Researcher: The target is a HEPN domain-containing protein from Chitinophaga silvatica, possibly just one domain of it: MSCLKIKSEINFNAARHLQMKYYYPSVVHCAYYSCIQLMRHVLIFNIGLSDRQMEEDRKEYYPSLGVHQYLIERLTLELQNGDCDWKKFHNEIEELRKLRTRSDYQDKVISENNSQRSIILCYSIINCLKTFFIQDSVKSI

The starting design is a minibinder of 83 residues: DSRPVRVFRTFLNFLKEEAAKAKTPQELEALIEALKQDIGMYKEEAKNSKDPEEKKELNELIAEAKQALAEVERQLAELLANQ

Here is the predicted structure of the unmutated complex.
Amino acid sequence: MSCLKIKSEINFNAARHLQMKYYYPSVVHCAYYSCIQLMRHVLIFNIGLSDRQMEEDRKEYYPSLGVHQYLIERLTLELQNGDCDWKKFHNEIEELRKLRTRSDYQDKVISENNSQRSIILCYSIINCLKTFFIQDSVKSI
Amino acid sequence: DSRPVRVFRTFLNFLKEEAAKAKTPQELEALIEALKQDIGMYKEEAKNSKDPEEKKELNELIAEAKQALAEVERQLAELLANQ
């Protein structure tokens, strides 16, 4: 199991515990980075792109996108090719990214409901990625 | 409902909805892990609660989640047996 996949699991568990502590902006942050870390894991280990290849691919074909947006669009393309509900994935991760922008950078309150929504989005996104890309027989890890 | 119970109930209901839709071993395994984590969190909250009514509600949540877990485990076993 990669360190990225382990860190993703840690961040999801942290989000669940922070929710009980009323630390709502931190819940959103952890939920978002749980998704980012697993998305990077999928691209590197299941799709087989190096960090350098992803940077070159982004600069050449996605020059208007930041690193996180590149991950989202690149994985959405893979889901489009794979006969799955790519629209749901894209909508959910974009909603979570907007919540993270609000929680990390904007002078706005993060409610309990916003925070709970981020946990639900995170679970759904993680489950989609595991089901579609990580279903290989890596049973021992 | 106390706040811990309400927060836990919301996510448990979401997991039950996901269980009704689940079609693959991977989805069922994810549900098993999430339900086990939830039960652990409910038990810890119940242990630390100073409100007898809240403890009672948390114990009811534990029982409900254990029932959901057992059902998902049966579904996984049945699915694997039919492969």

Where do they meet?

Modeller: All the structures and binding effects here are predicted by computation, not measured. The site is mostly helical. The binder's first helix lies across the target's Arg16, Gln19, Met20, Gln116, Ile119, Ile120 and Tyr123, and its opening residues reach Tyr22, Tyr24 and Glu112. The second helix meets the target's Asn13, Arg16 and His17. Each step makes one substitution in the parent, the best design so far, and is compared with it.

Researcher: What happens with phenylalanine 11 to tryptophan, in the first helix?

Modeller: It is disfavored by the calculation. Phe11 nestles among the target's Ile119, Ile120, Tyr123 and Arg16. With tryptophan the model cannot place the binder reliably, so the new contacts are unknown. The double ring may be too bulky for that space.

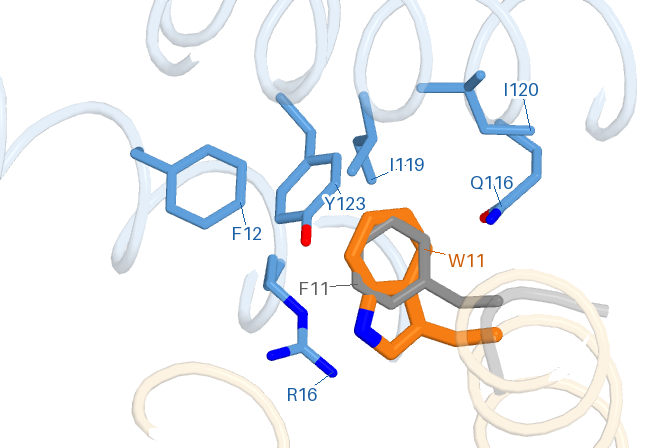
Phenylalanine 11 to tryptophan near the target's Arg16, Ile119, Ile120 and Tyr123, with the old side chain gray, the new one orange and target residues blue. The close-ups each come from a single predicted structure, whose polar contacts are dashed; a bond that most other predictions lack is treated as absent in the text.

Researcher: And arginine 3 to tryptophan, near the start of that helix?

Modeller: A large predicted loss. Arg3 hydrogen bonds to the target's Gln19 backbone and Tyr24, leans on Tyr22 and forms a salt bridge with Glu112. The variant has no dependable placement. A big, mostly nonpolar ring probably suits this polar corner poorly.

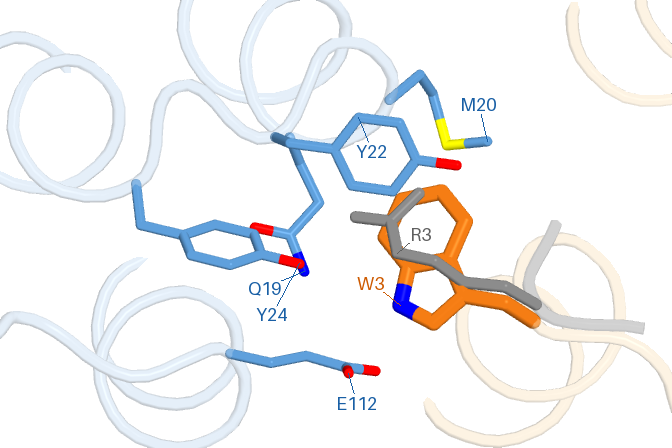
Arginine 3 to tryptophan, with the target's Gln19, Tyr22, Tyr24 and Glu112.

Researcher: What about arginine 6 to isoleucine, a turn further along?

Modeller: That design is much less likely to bind, by the model. Arg6 pairs with the target's Glu112, which a short, uncharged isoleucine cannot do. Losing that attraction may be the cause, though the variant's position is too uncertain to tell.

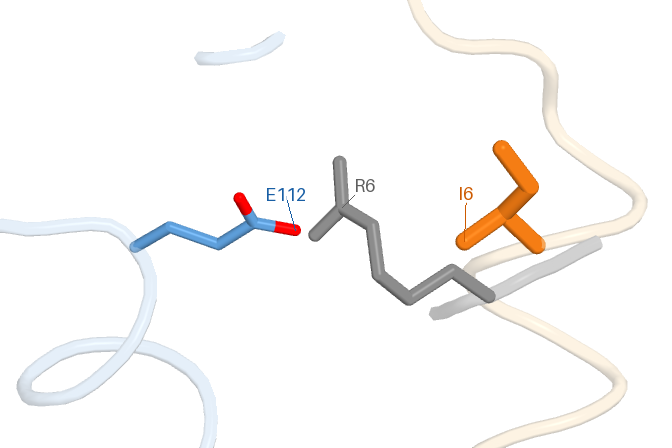
Arginine 6 to isoleucine beside the target's Glu112.

Researcher: How does phenylalanine 8 to arginine fare?

Modeller: The calculation strongly disfavors it. In the first helix, Phe8 rests against the target's Met20, and the arginine variant finds no convincing fit. An aromatic ring is a natural partner for methionine, and a charged group presumably covers it less well.

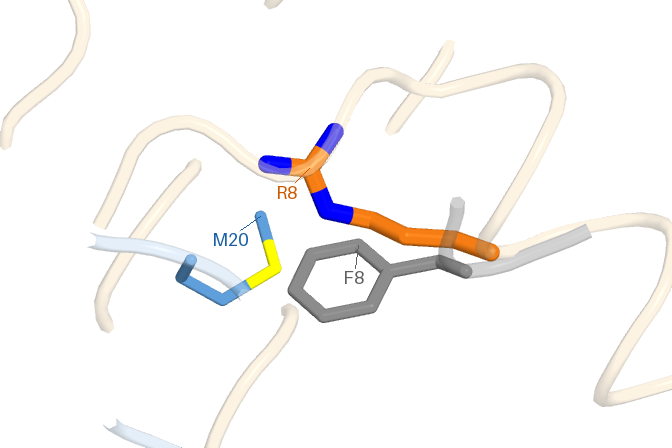
Phenylalanine 8 to arginine, overlaid on the parent's pose by the target's Met20.

Researcher: What of threonine 24 to glutamine, in the loop after the first helix?

Modeller: It is a predicted loss. Thr24 has no lasting contact with the target, yet the variant's placement becomes uncertain. The contacts don't explain this. Threonine often caps the start of a helix, so the binder's own shape may be affected.

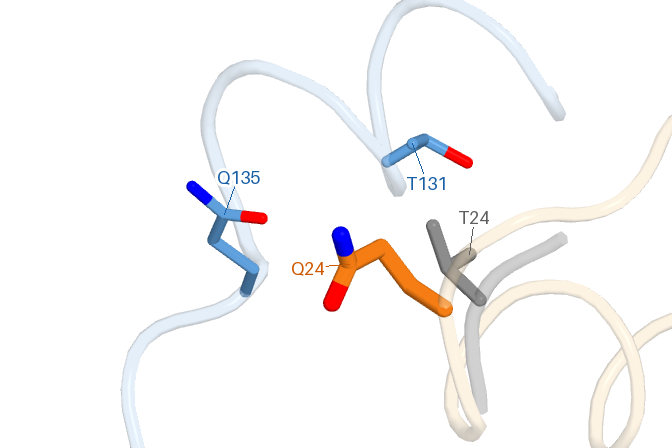
Threonine 24 to glutamine, overlaid on the parent's pose with the target's Thr131 and Gln135.

Researcher: And leucine 31 to lysine, in the second helix?

Modeller: The predicted loss is large. Leu31 only grazes the target's Tyr123, and with lysine no trustworthy arrangement emerges. So light a contact hardly accounts for that. Leucine may help hold the binder's helices together, where a charge would be costly.

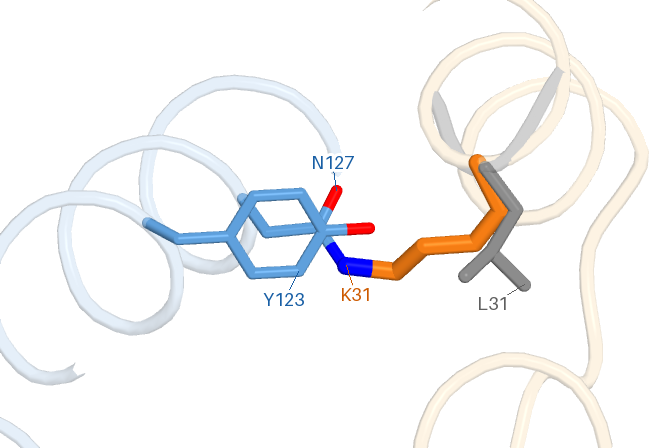
Leucine 31 to lysine, overlaid on the parent's pose near the target's Tyr123 and Asn127.

Researcher: What does phenylalanine 11 to valine do?

Modeller: It is heavily disfavored by the calculation, more so than tryptophan. The complex is again uncertain, but valine is probably too short to span the target's Arg16, Ile119, Ile120 and Tyr123 as Phe11 does. With both a larger and a smaller hydrophobic residue losing, fit seems to matter here. The starting design is still the parent.

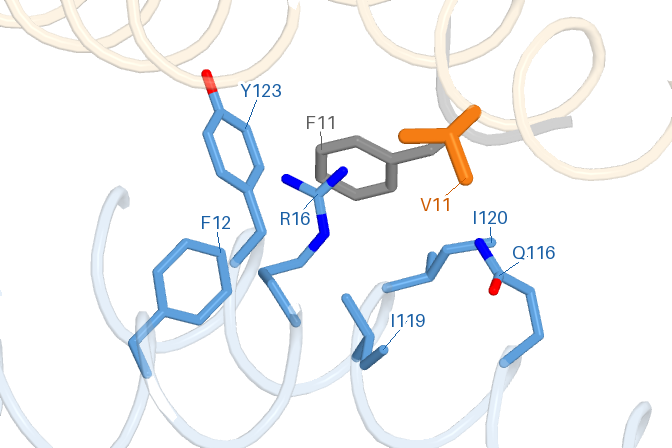
Phenylalanine 11 to valine, overlaid on the parent's pose among the target's Arg16, Ile119, Ile120 and Tyr123.

Researcher: And arginine 3 to histidine?

Modeller: A predicted gain, and this becomes the parent. His3 keeps the hydrogen bond to the target's Gln19 backbone and the contact with Tyr22. It lies against Tyr24 instead of hydrogen bonding to it, and a hydrogen bond to Glu112 replaces the salt bridge. A compact polar ring seems to suit both the tyrosines and their polar neighbors, where tryptophan may be too large.

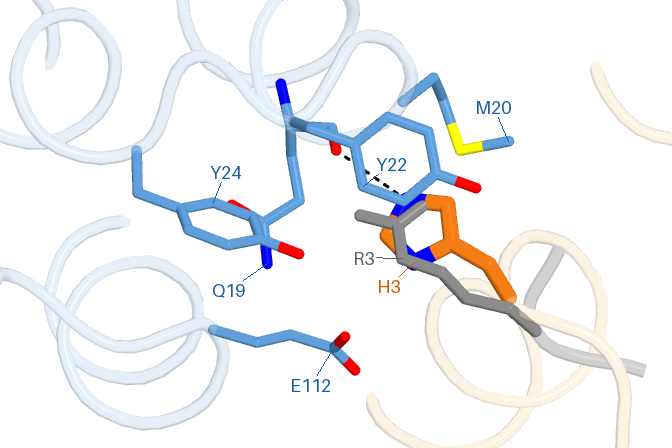
Arginine 3 to histidine, with the target's Gln19, Tyr22, Tyr24 and Glu112.

Researcher: What about proline 25 to isoleucine, where the second helix begins?

Modeller: Predicted binding is essentially unchanged. Neither residue keeps up a contact with the target, which fits that result. Pro25 stays.

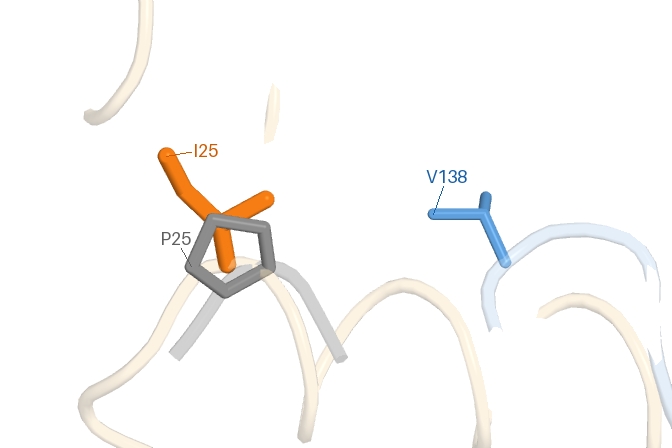
Proline 25 to isoleucine, shown with the target's Val138.

Researcher: And proline 4 to valine, in the first helix?

Modeller: The calculation favors it, so Val4 joins His3 in the parent. Like proline, valine sits against the target's Met20, but the whole binder shifts. Its Phe14 now reaches the target's Ser124, and its Glu33 lies against Lys130 and forms a salt bridge. In exchange, His3 lets go of Tyr24 and Glu112, and Val7 leaves Met20. Removing proline's backbone constraint may allow this new seating.

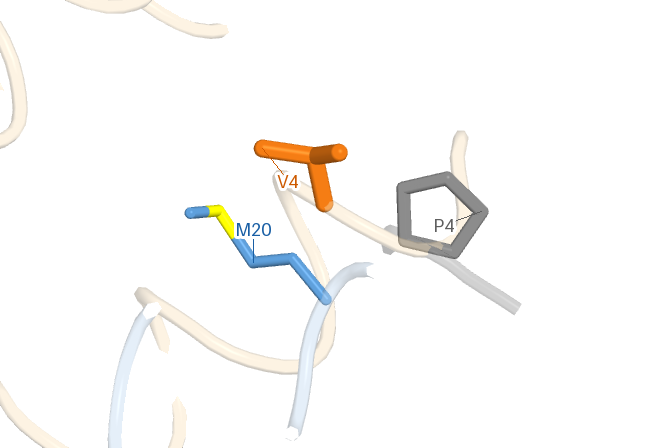
Proline 4 to valine beside the target's Met20.

Researcher: How about aspartate 38 to glutamate, in the second helix?

Modeller: The model makes it less likely to bind. In this parent, Asp38 forms a salt bridge with the target's Arg16 and both touches and hydrogen bonds to Tyr123. Glu38 keeps only the bridge. The binder's Phe14 also loses Ser124, and Glu33 loses Lys130. The charge is the same, so the extra length probably spoils the geometry.

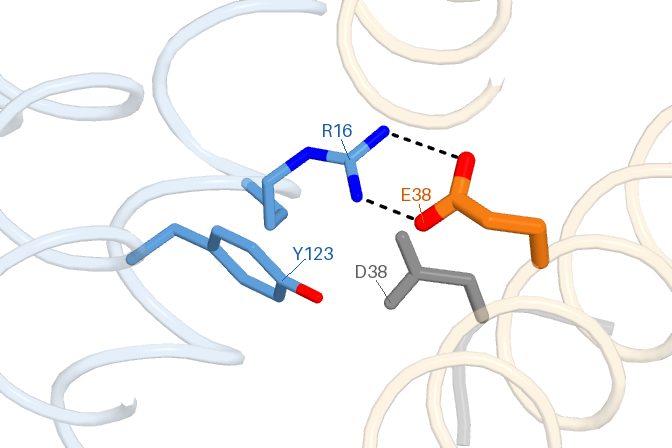
Aspartate 38 to glutamate, with the target's Arg16 and Tyr123.

Researcher: What happens with phenylalanine 8 to aspartate?

Modeller: That is a predicted loss. Asp8 merely brushes the target's Arg16 and Met20, whereas Phe8 sits firmly against Met20. The binder's Val7 picks up Met20 and Ala34 meets Tyr123, but Phe14 and Glu33 lose Ser124 and Lys130. Both charges have now lost at position 8, suggesting that Met20 prefers a nonpolar cover.

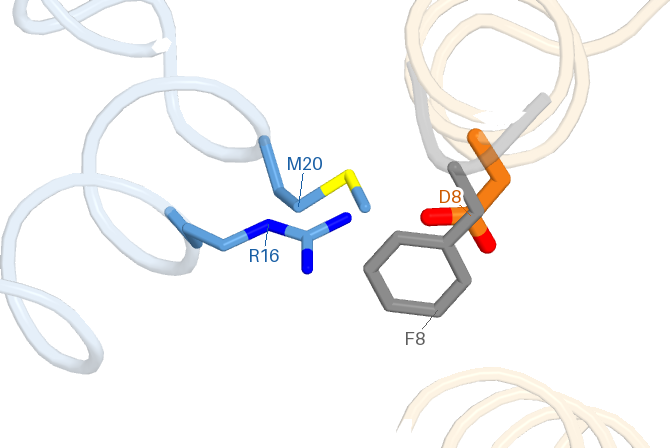
Phenylalanine 8 to aspartate near the target's Arg16 and Met20.

Researcher: And alanine 30 to valine, in the second helix?

Modeller: This design is more likely to bind, by the model, and takes over as the parent. Ala30 only skims the target's Asn127, Lys130 and Thr131, while Val30 settles against them. The added methyl groups probably fill a shallow gap, since even these polar residues offer some nonpolar surface. The binder's Glu33 no longer lies against Lys130 but keeps its salt bridge.

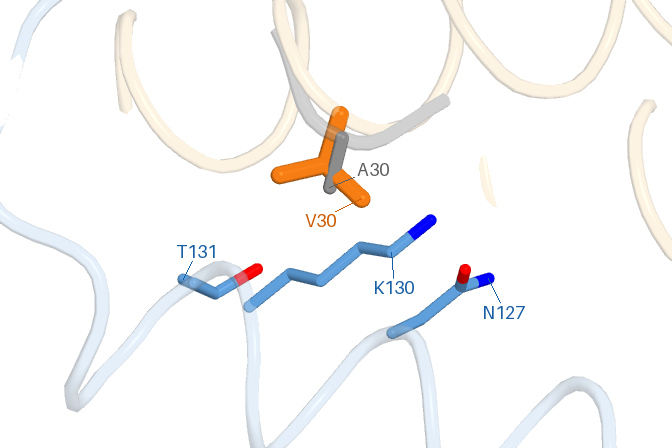
Alanine 30 to valine, with the target's Asn127, Lys130 and Thr131.

Researcher: What about glutamate 33 to asparagine, a turn along?

Modeller: The calculation is about neutral, so Glu33 stays. Asn33 gives up the salt bridge to the target's Lys130 and makes only glancing contact with Ser137 and Val138. The bridge appears to add little here, perhaps because water competes for charges at the rim.

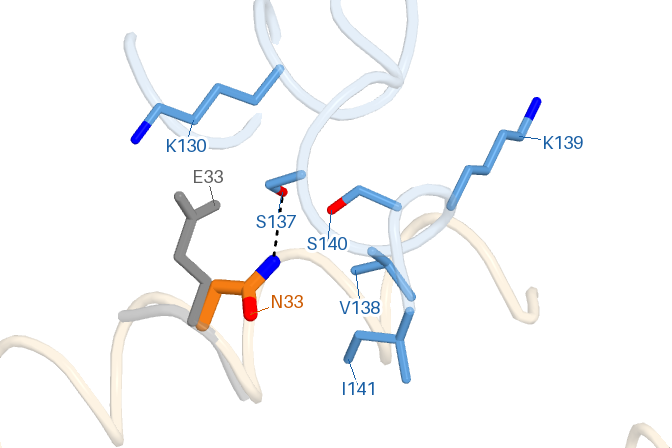
Glutamate 33 to asparagine, with the target's Lys130, Ser137 and Val138.

Researcher: And glutamate 29 to leucine, in the same helix?

Modeller: It brings a large predicted loss. Neither side chain has a persistent target contact, so the effect looks indirect. The binder's Phe14 loses the target's Ser124, Val30 loses Thr131, and Asp38 loses its hydrogen bond to Tyr123. New contacts from Arg6 to Glu112, Gln26 to the Lys130 backbone and Ala34 to Tyr123 do not compensate. Why leucine causes this rearrangement is unclear.

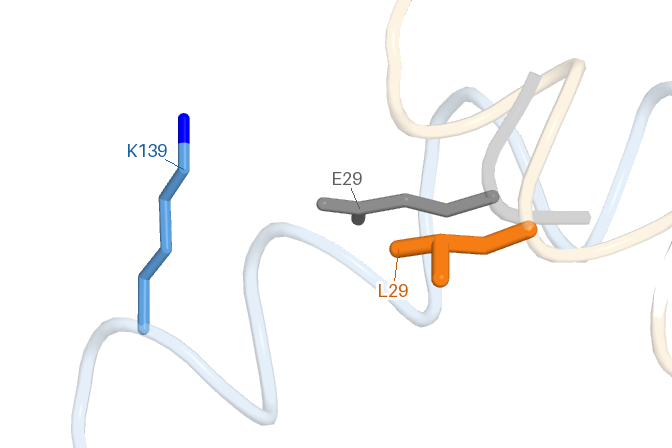
Glutamate 29 to leucine, shown with the target's Lys139.

Researcher: What does leucine 79 to valine do, in the third helix?

Modeller: There is no real predicted gain or loss. Both residues are away from the target. The binder's Arg6 regains its salt bridge to Glu112 with no evident benefit, and Leu79 is kept.

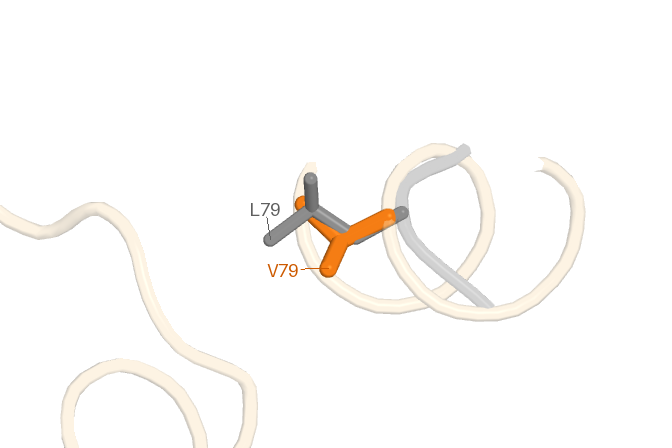
Leucine 79 to valine, with no target residue near enough to draw.

Researcher: And threonine 10 to histidine, in the first helix?

Modeller: It is about as likely to bind as the parent, by the model. His10 rests on the target's Gln116 just as Thr10 does, so the ring seems to add nothing. Thr10 stays.

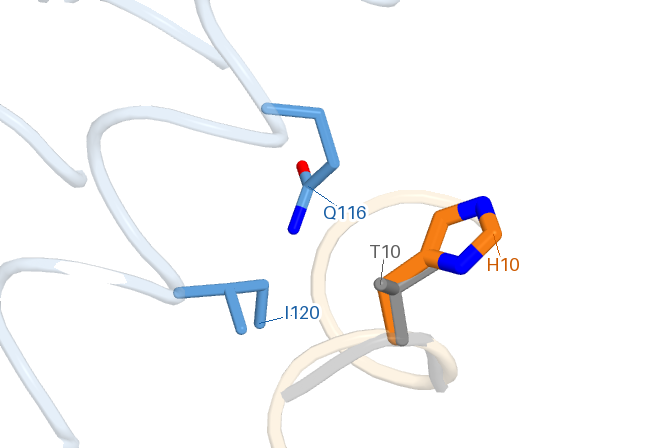
Threonine 10 to histidine, with the target's Gln116 and Ile120.

Researcher: Which design comes out best overall?

Modeller: The one combining arginine 3 to histidine, proline 4 to valine and alanine 30 to valine. It is a large predicted gain over the start, and its interface is modelled with confidence.

Its sequence is: DSHVVRVFRTFLNFLKEEAAKAKTPQELEVLIEALKQDIGMYKEEAKNSKDPEEKKELNELIAEAKQALAEVERQLAELLANQ

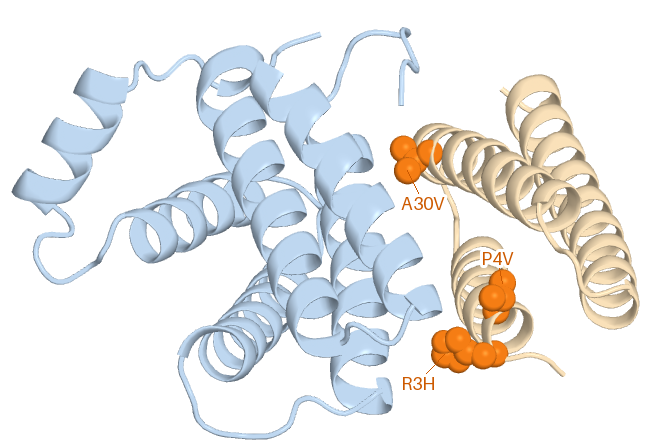
The final complex, with the target pale blue, the binder pale orange and the side chains that differ from the start as orange spheres.

Researcher: So what does this target want from a binder?

Modeller: The predictions favor a fitted hydrophobic face on the first helix. The binder's Phe11 meets the target's Arg16, Ile119 and Tyr123, and does better than a larger or smaller residue. Phe14 and Leu15 also cover Tyr123, though neither is varied. The target's Met20 is best served by nonpolar partners, Val4 and Phe8. At binder position 3, a small polar ring is favored, bonding to the Gln19 backbone beside Tyr22.

On the second helix, the predictions favor valine at 30, against the target's Asn127, Lys130 and Thr131, and the short acid Asp38, linking Arg16 and Tyr123. Binder positions 10, 25, 33 and 79 tolerate the substitutions tried.

They argue against a charge at binder position 8, tryptophan at 3 or 11, valine at 11 and a longer acid at 38. Isoleucine at 6 is costly in the starting design, although Arg6's salt bridge is absent from the final one. The predictions also favor keeping Thr24, Glu29 and Leu31, even though they make little or no contact with the target.